Mutations at the interface between an antibody Fv and YsnE

The target is the putative N-acetyltransferase YsnE from Eubacteriales: MNYIVKRTTSEDVDFKFLEKQLDEELFQIYGEMQNNYSSHNTVRDLKTIIIYDDKKPIGCGCLKFLDCDLAEVKRVYVSLEYRNRGVAKIIVKEIEKLAIESNIKNIILQTGSRQKAAVNLYESMGYKLTENYGPYVNDNNSICMKKIV

The starting Fv, with VH and VL each numbered sequentially, is: VH: EVQLQESGPSLVKPSQTLSLTCSVTGDSVSEDMWSWIRKFPGNKLEYMGYISWEGSTYYHPSLKSRISITRDTSKNQHYLQLSSVTTEDTATYYCANITQGYWGEGTLVTVSA VL: DIVLTQSPATLSVTPGDSVSLSCRASQSIDFLLHWYQQKSHESPRLLIKYIDNLMSGIPSRFSGSGSGTDFTLSINSVETEDFGMYFCQQMYGLPWTFGGGTKLEIK

Structure prediction before any mutation:
């Protein structure tokens, strides 16, 4: 209940700390396949949400603008001990607020084919499965979803 | 409520082009992915292809030389064309939003001399 | 293409029986497996998404399980309205494919 929301950029040192944890977790799940996504997951100067429990960064997510009416949710992560407490939902809601404030109508995202919990979360928030886009075309290990805000 | 309805001829002669229309109400054709699926005699279902919200298409490899899926966003319709049909193309044709599980009623198309 | 093999082809039961329908994929499809019901002269009806997510309006006697390559649709205490065809469908790899179906019929 007492989580603090920070709006910042992907250059924030607390974001980089969380991003490193995310990358380590993805490597454990996908191993060598994670290397195929490293260039797609390299982010700079993106609008970023960080969630804190007091002074501890516990979760994050980014918004990448792709077109005048289209943005992508990237780098959503919640620390293991804070999962299943609604933190991810808070992150995505705050990212959606950023998108709306920026006149973005369409929000897309990609997640891994082994991330059923992520798919369930996004569906519960009104995201629908869509065709793979951009670098994920012809990639069976990617699940792409879209929401109109 | 999203509703889909197929329309077009029920009888097509071999070598002709099968043309079907899907009319969509309750959702916008320009905002989602729309599919064609057919069901052969004997209950075999075959996914034929889609047109995406951006207008890009995917076609089943076995149909790629003969299939075209298009749309008219102002009429809120999407279309299937299948050229050079044979009796093997006799099936019930469905339009669908397969990711959300909405299907049209289906239309039986018989290919016969 | 990813082949989905459903068994048995036909399952004859008495209302009140509990049944399980099998779907096996020719390769891992992770959790991207859906179940449809189709009654005579009707369109397919989506019952379950992503192995075990029951669609709104579907009776709780339907459930799904499995992972990877082996999936099961279970119906606890079959009712007369449940008779018809059942198809599994994968959305892991294009072309998306359907199983050959299981016919659930009255004994």
């Amino acid at each position: 209940m007492n989580y603090i929301v920070k709006r910042t950029t992907s250059e924030d040192v607390d974001f980089k700390f969380l991003e490193k944890q995310l990358d380590e977790e993805l490597f454990q799940i996908y191993g060598e396949m994670q290397n195929n996504y490293s260039s797609h997951n390299t982010v700079r100067d993106l609008k970023t949400i960080i969630i804190y429990d007091d002074k501890k960064p516990i979760g994050c997510g980014c918004l990448k603008f792709l077109d005048c009416d289209l943005a992508e949710v990237k780098r959503v992560y919640v620390s293991l001990e804070y999962r299943n407490r609604g933190v991810a939902k808070i992150i995505v809601k705050e990212i959606e607020k950023l998108a709306i404030e920026s006149n973005i109508k369409n929000i897309i995202l990609q997640t891994g084919s082994r991330q059923k919990a992520a798919v369930n979360l996004y569906e519960s928030m009104g995201y629908k499965l869509t065709e793979n886009y951009g670098p994920y075309v012809n990639d069976n290990n990617s699940i792409c979803m879209k929401k109109i805000v | 409520e999203v509703q889909l309805q197929e329309s077009g001829p029920s009888l097509v002669k071999p070598s002709q082009t099968l043309s079907l229309t899907c009319s969509v109400t309750g959702d916008s054709v320009s905002e989602d992915m729309w599919s064609w699926i057919r069901k052969f005699p004997g209950n075999k279902l075959e996914y034929m292809g889609y047109i995406s919200w951006e207008g890009s298409t995917y076609y089943h490899p076995s149909l790629k030389s003969r299939i075209s899926i298009t749309r008219d966003t102002s009429k809120n319709q999407h279309y299937l064309q299948l050229s050079s049909v044979t009796t093997e193309d006799t099936a019930t044709y469905y339009c669908a939003n397969i990711t959300q599980g909405y299907w049209g009623e289906g239309t039986l198309v018989t290919v016969s001399a | 293409d990813i082949v989905l093999t459903q068994s048995p082809a036909t399952l004859s039961v008495t209302p009140g029986d509990s049944v399980s329908l099998s779907c096996r994929a020719s390769q891992s499809i992770d959790f991207l497996l859906h179940w449809y019901q189709q009654k005579s002269h009707e369109s397919p009806r989506l019952l379950i998404k992503y192995i075990d997510n029951l669609m709104s309006g579907i009776p709780s006697r339907f459930s799904g399980s499995g992972s990877g390559t082996d999936f099961t649709l279970s119906i606890n205490s079959v009712e007369t309205e449940d008779f018809g065809m059942y198809f599994c469908q994968q959305m892991y790899g294009l072309p998306w494919t359907f199983g050959g179906g299981t016919k659930l019929e009255i004994k």

All structures and outcomes here are computational predictions, not the results of an assay.

The first mutant is VH M33N, in CDR-H1, where methionine rests against the target's Glu131. Against the baseline, at this point the starting Fv, it is predicted to lose heavily on binding, and no reliable complex emerges. The short, polar asparagine probably cannot replace methionine's flexible, nonpolar surface. The mutation is discarded.

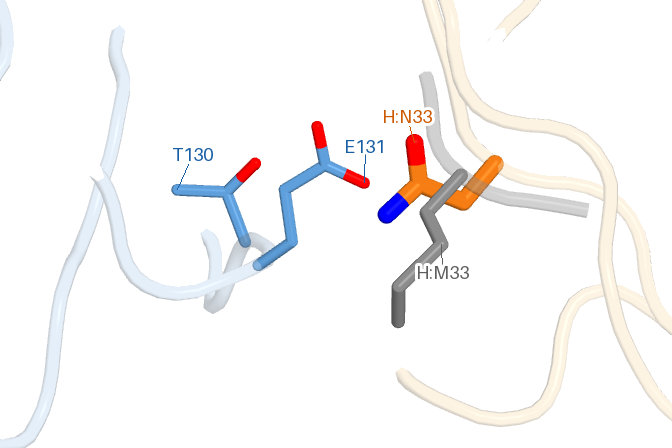
VH M33N beside target Thr130 and Glu131, with the old side chain in gray, the new one in orange and target residues in blue. In every panel, a dashed line is a polar contact in that particular model; the text counts only contacts that most of the models share.

VH Y50A + VL Y92H changes two tyrosines. VH Tyr50, in CDR-H2, lies against target Glu131, while VL Tyr92, in CDR-L3, touches Ser113 and Asn140 and hydrogen-bonds to Asn141. With these mutations, the Fv is expected to bind much less strongly, and its placement becomes uncertain. Alanine removes a whole ring and histidine shortens the reach to Asn141, so either could be responsible. Both tyrosines stay.

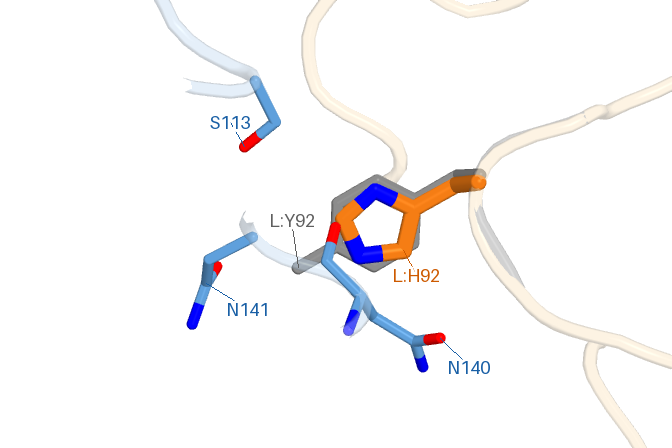
VL Y92H with target Ser113, Asn140 and Asn141.

VL F31L alters a CDR-L1 phenylalanine that contacts target Ser113, Arg114, Gln115, Lys116, Val119 and Ile143. The mutant's affinity is estimated to be higher than that of the baseline. Leucine gives up Gln115 and Val119 but keeps the rest. Meanwhile, VL Asp30 gains contact and a salt bridge with Arg114, and VH Trp53 reaches Asn106. A smaller hydrophobic side chain may let CDR-L1 settle more comfortably against this target loop. The mutant becomes the baseline.

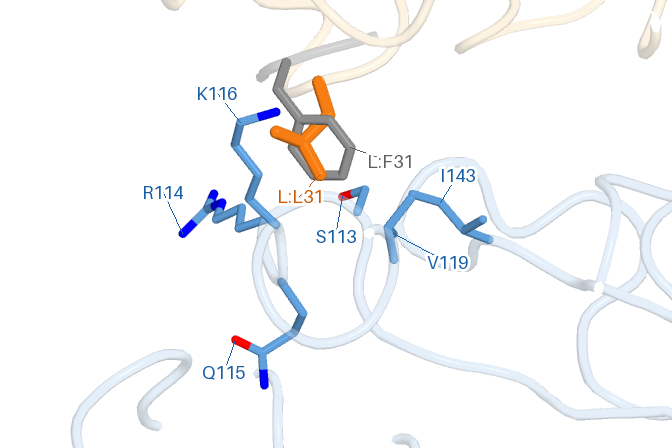
VL F31L against target Ser113 to Lys116, Val119 and Ile143.

In VH T99I + VL K49R, the original CDR-H3 threonine touches target Leu129, and the framework lysine forms a salt bridge with Glu123. In the prediction, the pair strongly disfavors complex formation, leaving no trustworthy binding mode. Arginine preserves the charge and isoleucine the branching, but both are larger and either might crowd the interface. Neither is kept.

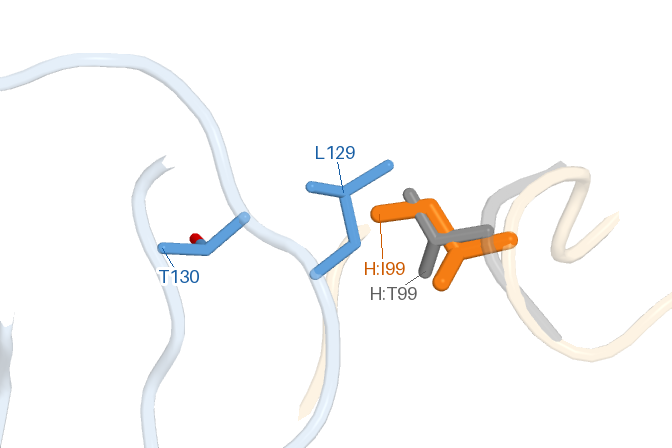
VH T99I next to target Leu129 and Thr130.

VL L31V + D52N changes the leucine lying on target Ser113, Arg114, Lys116 and Ile143, along with a CDR-L2 aspartate that pairs with Lys116. This is computed to be a severely affinity-reducing change, without a dependable pose. Valine has less reach and asparagine has no charge, so the two may both weaken the hold on Lys116, though their effects cannot be separated. The baseline stands.

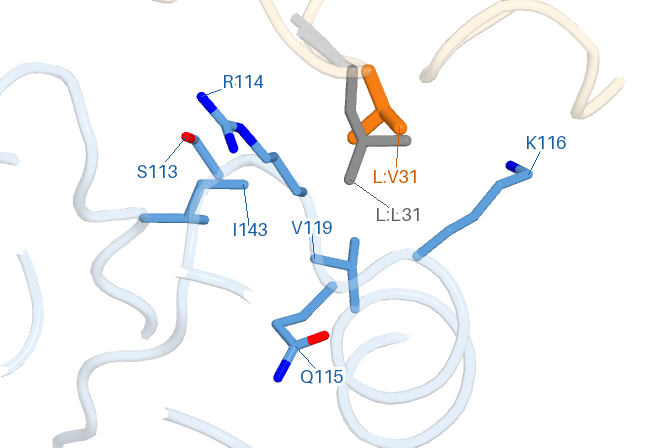
VL L31V, laid onto the earlier design's pose, with target Ser113 to Lys116, Val119 and Ile143.

VH W53D + VL L32V replaces a CDR-H2 tryptophan resting on target Leu70, Asn106 and Lys146, and a CDR-L1 leucine resting on Ile143. Against the baseline, the mutant is predicted to lose on binding. The Fv docks differently, with VH Asp53 forming salt bridges to Lys89 and Lys93, and VL Val32 touching Lys128. Reduced hydrophobic contact plausibly undermines the original pose, and the new charge pairs do not appear to compensate. Both mutations are dropped.

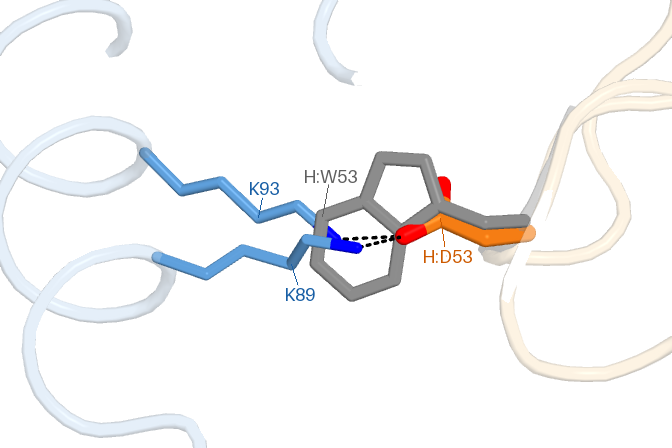
VH W53D with target Lys89 and Lys93, the old binder laid onto the new pose.

VL M91L concerns a CDR-L3 methionine in contact with target Leu129. So mutated, the Fv is expected to bind more strongly. Leucine only grazes Leu129, so the contacts do not explain the gain, although a less flexible side chain might help to organize the loop. It joins VL F31L in the baseline.

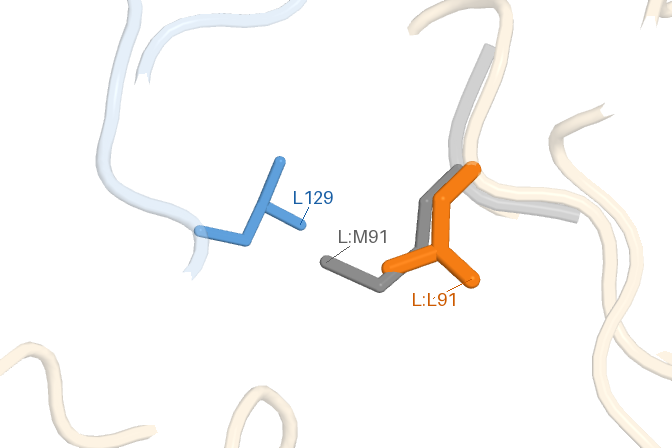
VL M91L near target Leu129.

Next is VH W53E + VL D30N. In this baseline, the tryptophan hydrogen-bonds to target Glu131 and lies against Lys146. The CDR-L1 aspartate touches Ser113 and Arg114, with a hydrogen bond to the former and a salt bridge to the latter. The mutant's affinity is estimated to be far below the baseline's, and no convincing complex forms. Glutamate trades the ring for a negative charge near Glu131, while asparagine forfeits the charge pairing with Arg114. Either could account for the loss, and neither is retained.

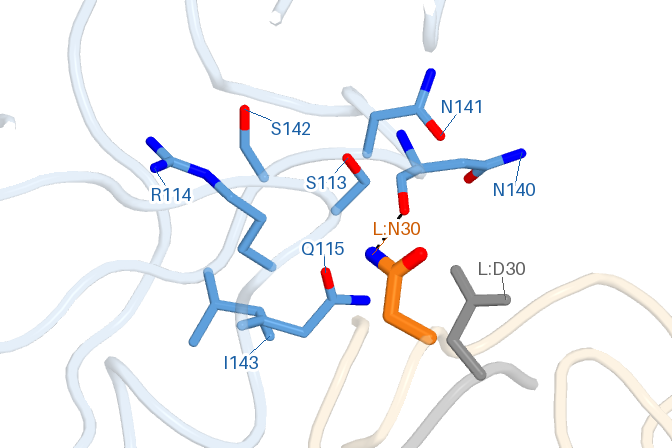
VL D30N with target Ser113, Arg114, Gln115 and Asn140 to Ile143.

VH E31Q neutralizes a CDR-H1 glutamate that leans on target Ile148. Relative to the baseline, it seems to leave the modelled complex about as favorable as before. Glutamine keeps the Ile148 contact and makes a backbone hydrogen bond with Lys146, which suggests that the charge matters little here. With no clear gain, glutamate remains.

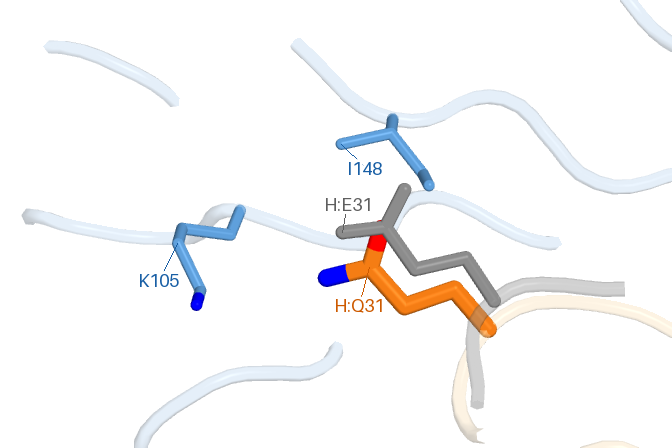
VH E31Q with target Lys105 and Ile148.

VL L91Y + G93S changes two CDR-L3 residues that only brush the target, at Leu129 and Asn140 respectively. The pair is predicted to reduce affinity sharply, and the Fv cannot be placed with confidence. Tyrosine may be too bulky, or the loop may depend on glycine's backbone freedom. The baseline is unchanged.

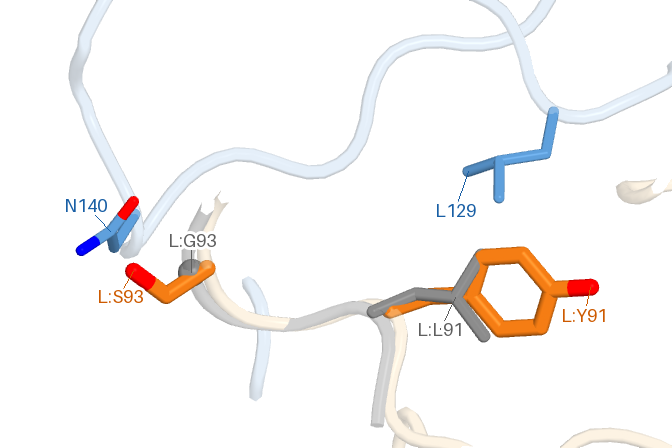
VL L91Y + G93S near target Leu129 and Asn140.

VL Y92R replaces the tyrosine that lies against target Asn140 and hydrogen-bonds to Asn141. Against the baseline, it likely loses on predicted binding. Arginine preserves both interactions and adds a hydrogen bond to the Asn140 backbone, so the contacts alone do not account for the result. Tyrosine's rigid ring may suit this uncharged pair better than a flexible cation does, and it stays.

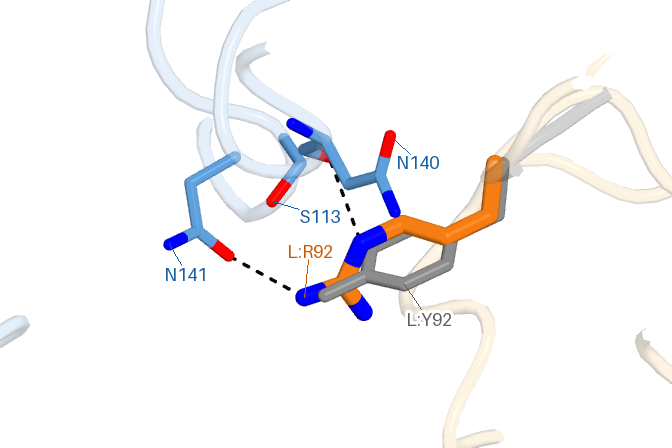
VL Y92R with target Ser113, Asn140 and Asn141.

VH T99S + VL G93I alters the threonine on target Leu129 and the glycine at the edge of Asn140. With both mutations, the Fv is expected to bind less strongly. Serine still touches Leu129, and isoleucine now rests on Asn140. The cost could lie in threonine's lost methyl group or in strain from replacing glycine. Neither mutation is carried forward.

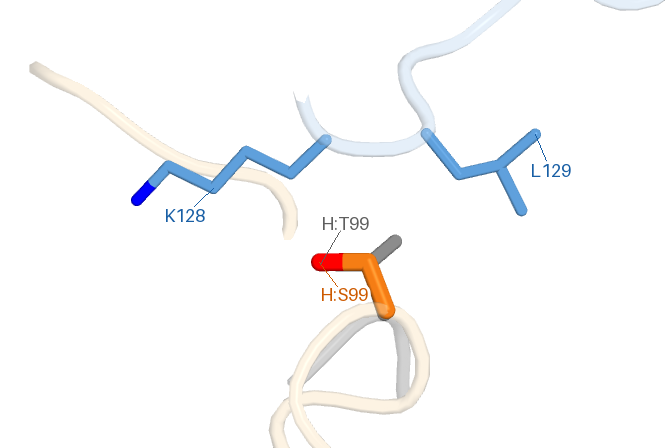
VH T99S beside target Lys128 and Leu129.

VL L31W puts tryptophan in place of the leucine that now contacts target Ser113 through Lys116. Its affinity is estimated to be much lower than the baseline's, with no credible pose. Since leucine also outperforms phenylalanine, the site probably has limited room and cannot accommodate a double ring. Leucine is kept.

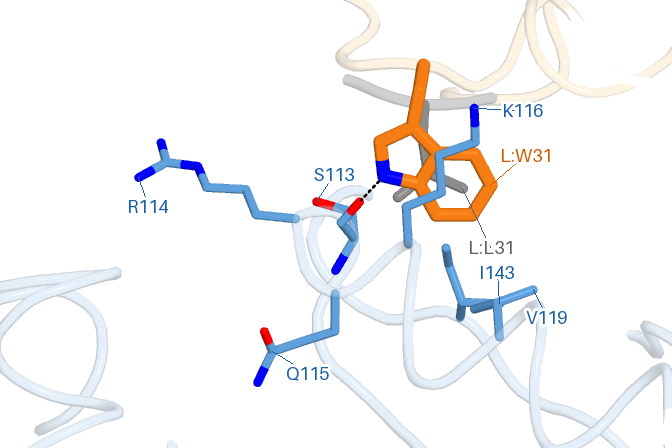
VL L31W with target Ser113 to Lys116, Val119 and Ile143.

VH D32F + E54K replaces two acidic residues. Asp32, in CDR-H1, forms a salt bridge with target Lys128, whereas Glu54, in CDR-H2, sits near the like-charged Glu131. Relative to the baseline, the pair appears to favor complex formation in the prediction. VH Phe32 lies against Lys128 and Lys146, and VH Lys54 makes only glancing contact with Leu70 and Glu131. VH Glu31 also gains a salt bridge to Lys146, and VH Met33 gains contact with Thr130 and Glu131. The ring may exploit the long hydrocarbon stems of the target lysines while the charge reversal relieves repulsion, but neither mutation is tested alone. Both enter the baseline.

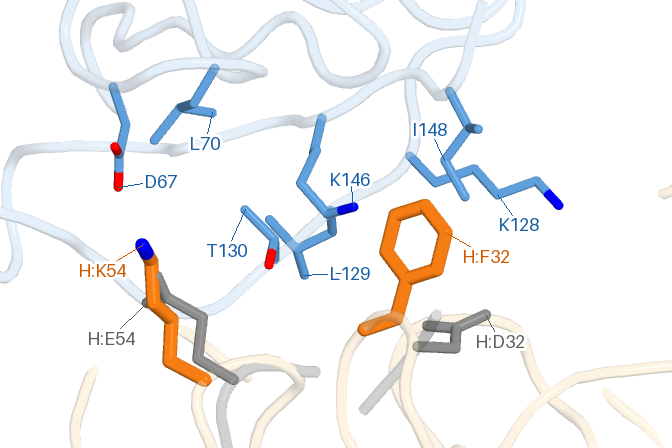
VH D32F + E54K with target Leu70, Lys128, Leu129, Thr130, Lys146 and Ile148.

VH E31H replaces the glutamate that now pairs with target Lys146 as well as touching Ile148. It is computed to be a roughly affinity-neutral change. Histidine loses the salt bridge but keeps the Ile148 contact. As with glutamine, this suggests that the charge is dispensable. The baseline retains glutamate.

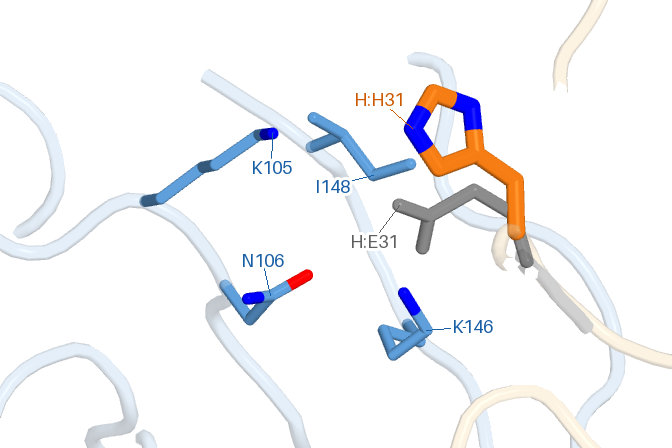
VH E31H with target Lys105, Asn106, Lys146 and Ile148.

VL L32F enlarges the leucine that meets target Ile143. Against the baseline, it is predicted to lose by a wide margin, and no well-defined complex results. Both side chains are hydrophobic, so the likely difficulty is shape, with a broad, rigid ring fitting poorly against this strand. The mutation is discarded.

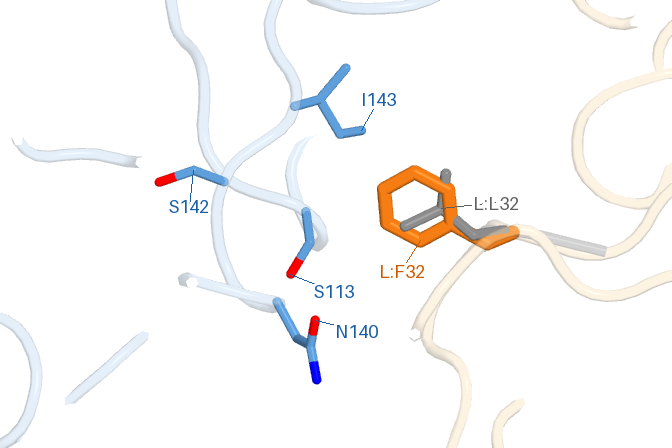
VL L32F with target Ser113, Asn140, Ser142 and Ile143.

VL L31S shrinks the leucine lying along target Ser113, Arg114 and Lys116. With serine here, the Fv is expected to bind less strongly. Only the Lys116 contact survives at this position. VL Tyr50 gains a hydrogen bond to Glu123, but the VL Asp30 salt bridge to Arg114 disappears, as do the contacts of VH Tyr50 with Glu131 and VH Trp53 with Leu70. Serine seems too small and polar to seat the loop, with effects that reach VH. Leucine remains.

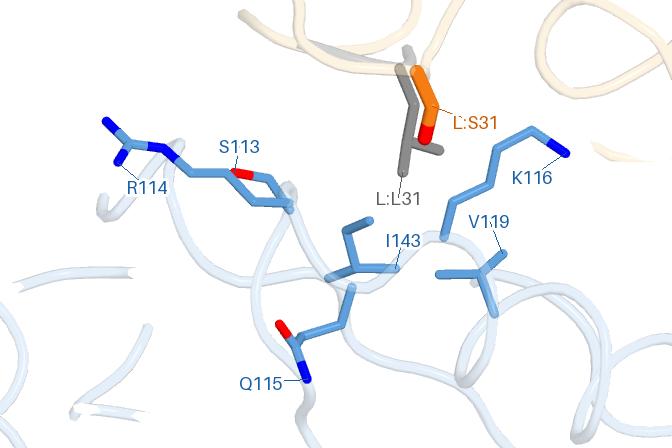
VL L31S with target Ser113 to Lys116, Val119 and Ile143.

The best design therefore carries VH D32F + E54K and VL F31L + M91L. It is predicted to bind far better than the starting Fv, with moderate confidence in the modelled interface.

Its sequence is: VH: EVQLQESGPSLVKPSQTLSLTCSVTGDSVSEFMWSWIRKFPGNKLEYMGYISWKGSTYYHPSLKSRISITRDTSKNQHYLQLSSVTTEDTATYYCANITQGYWGEGTLVTVSA VL: DIVLTQSPATLSVTPGDSVSLSCRASQSIDLLLHWYQQKSHESPRLLIKYIDNLMSGIPSRFSGSGSGTDFTLSINSVETEDFGMYFCQQLYGLPWTFGGGTKLEIK

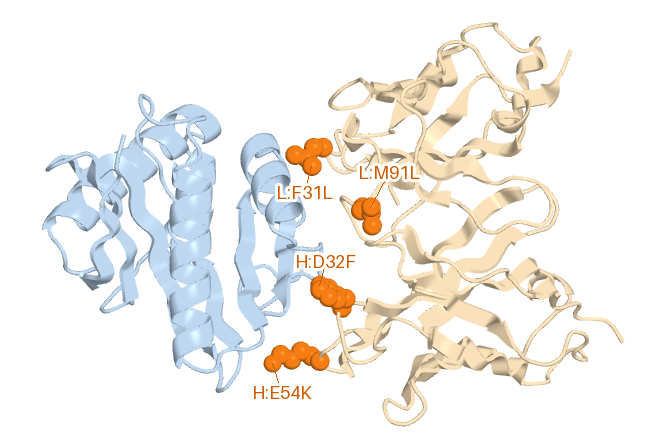
The final complex, with the target in pale blue, the Fv in pale orange and side chains that differ from the start as orange spheres.

On the VL side, the predictions favor medium-sized aliphatic side chains: Leu31 along the target's Ser113 to Lys116, Leu32 on Ile143 and Leu91 near Leu129. Larger rings fare worse at VL 31 and 32, as does serine at 31, whereas tyrosine is preferred to arginine at VL 92, facing Asn140 and Asn141. Around these, VL Asp30, Lys49 and Asp52 complement target Arg114, Glu123 and Lys116. They are worth preserving, as is VL Gly93, though each is mutated only in combination.

On the VH side, the predictions favor Met33 over a short polar residue against target Thr130 and Glu131. Paired mutations also support keeping VH Tyr50 on Glu131, Trp53 on Leu70 and Lys146, and Thr99 on Leu129. An aromatic ring at VH 32, against Lys128 and Lys146, is favored together with lysine in place of the acid at VH 54, while VH 31 tolerates glutamate, glutamine or histidine. The changes to avoid are those that overfill close contacts, strip away nonpolar surface or place negative charge near the target's Glu131.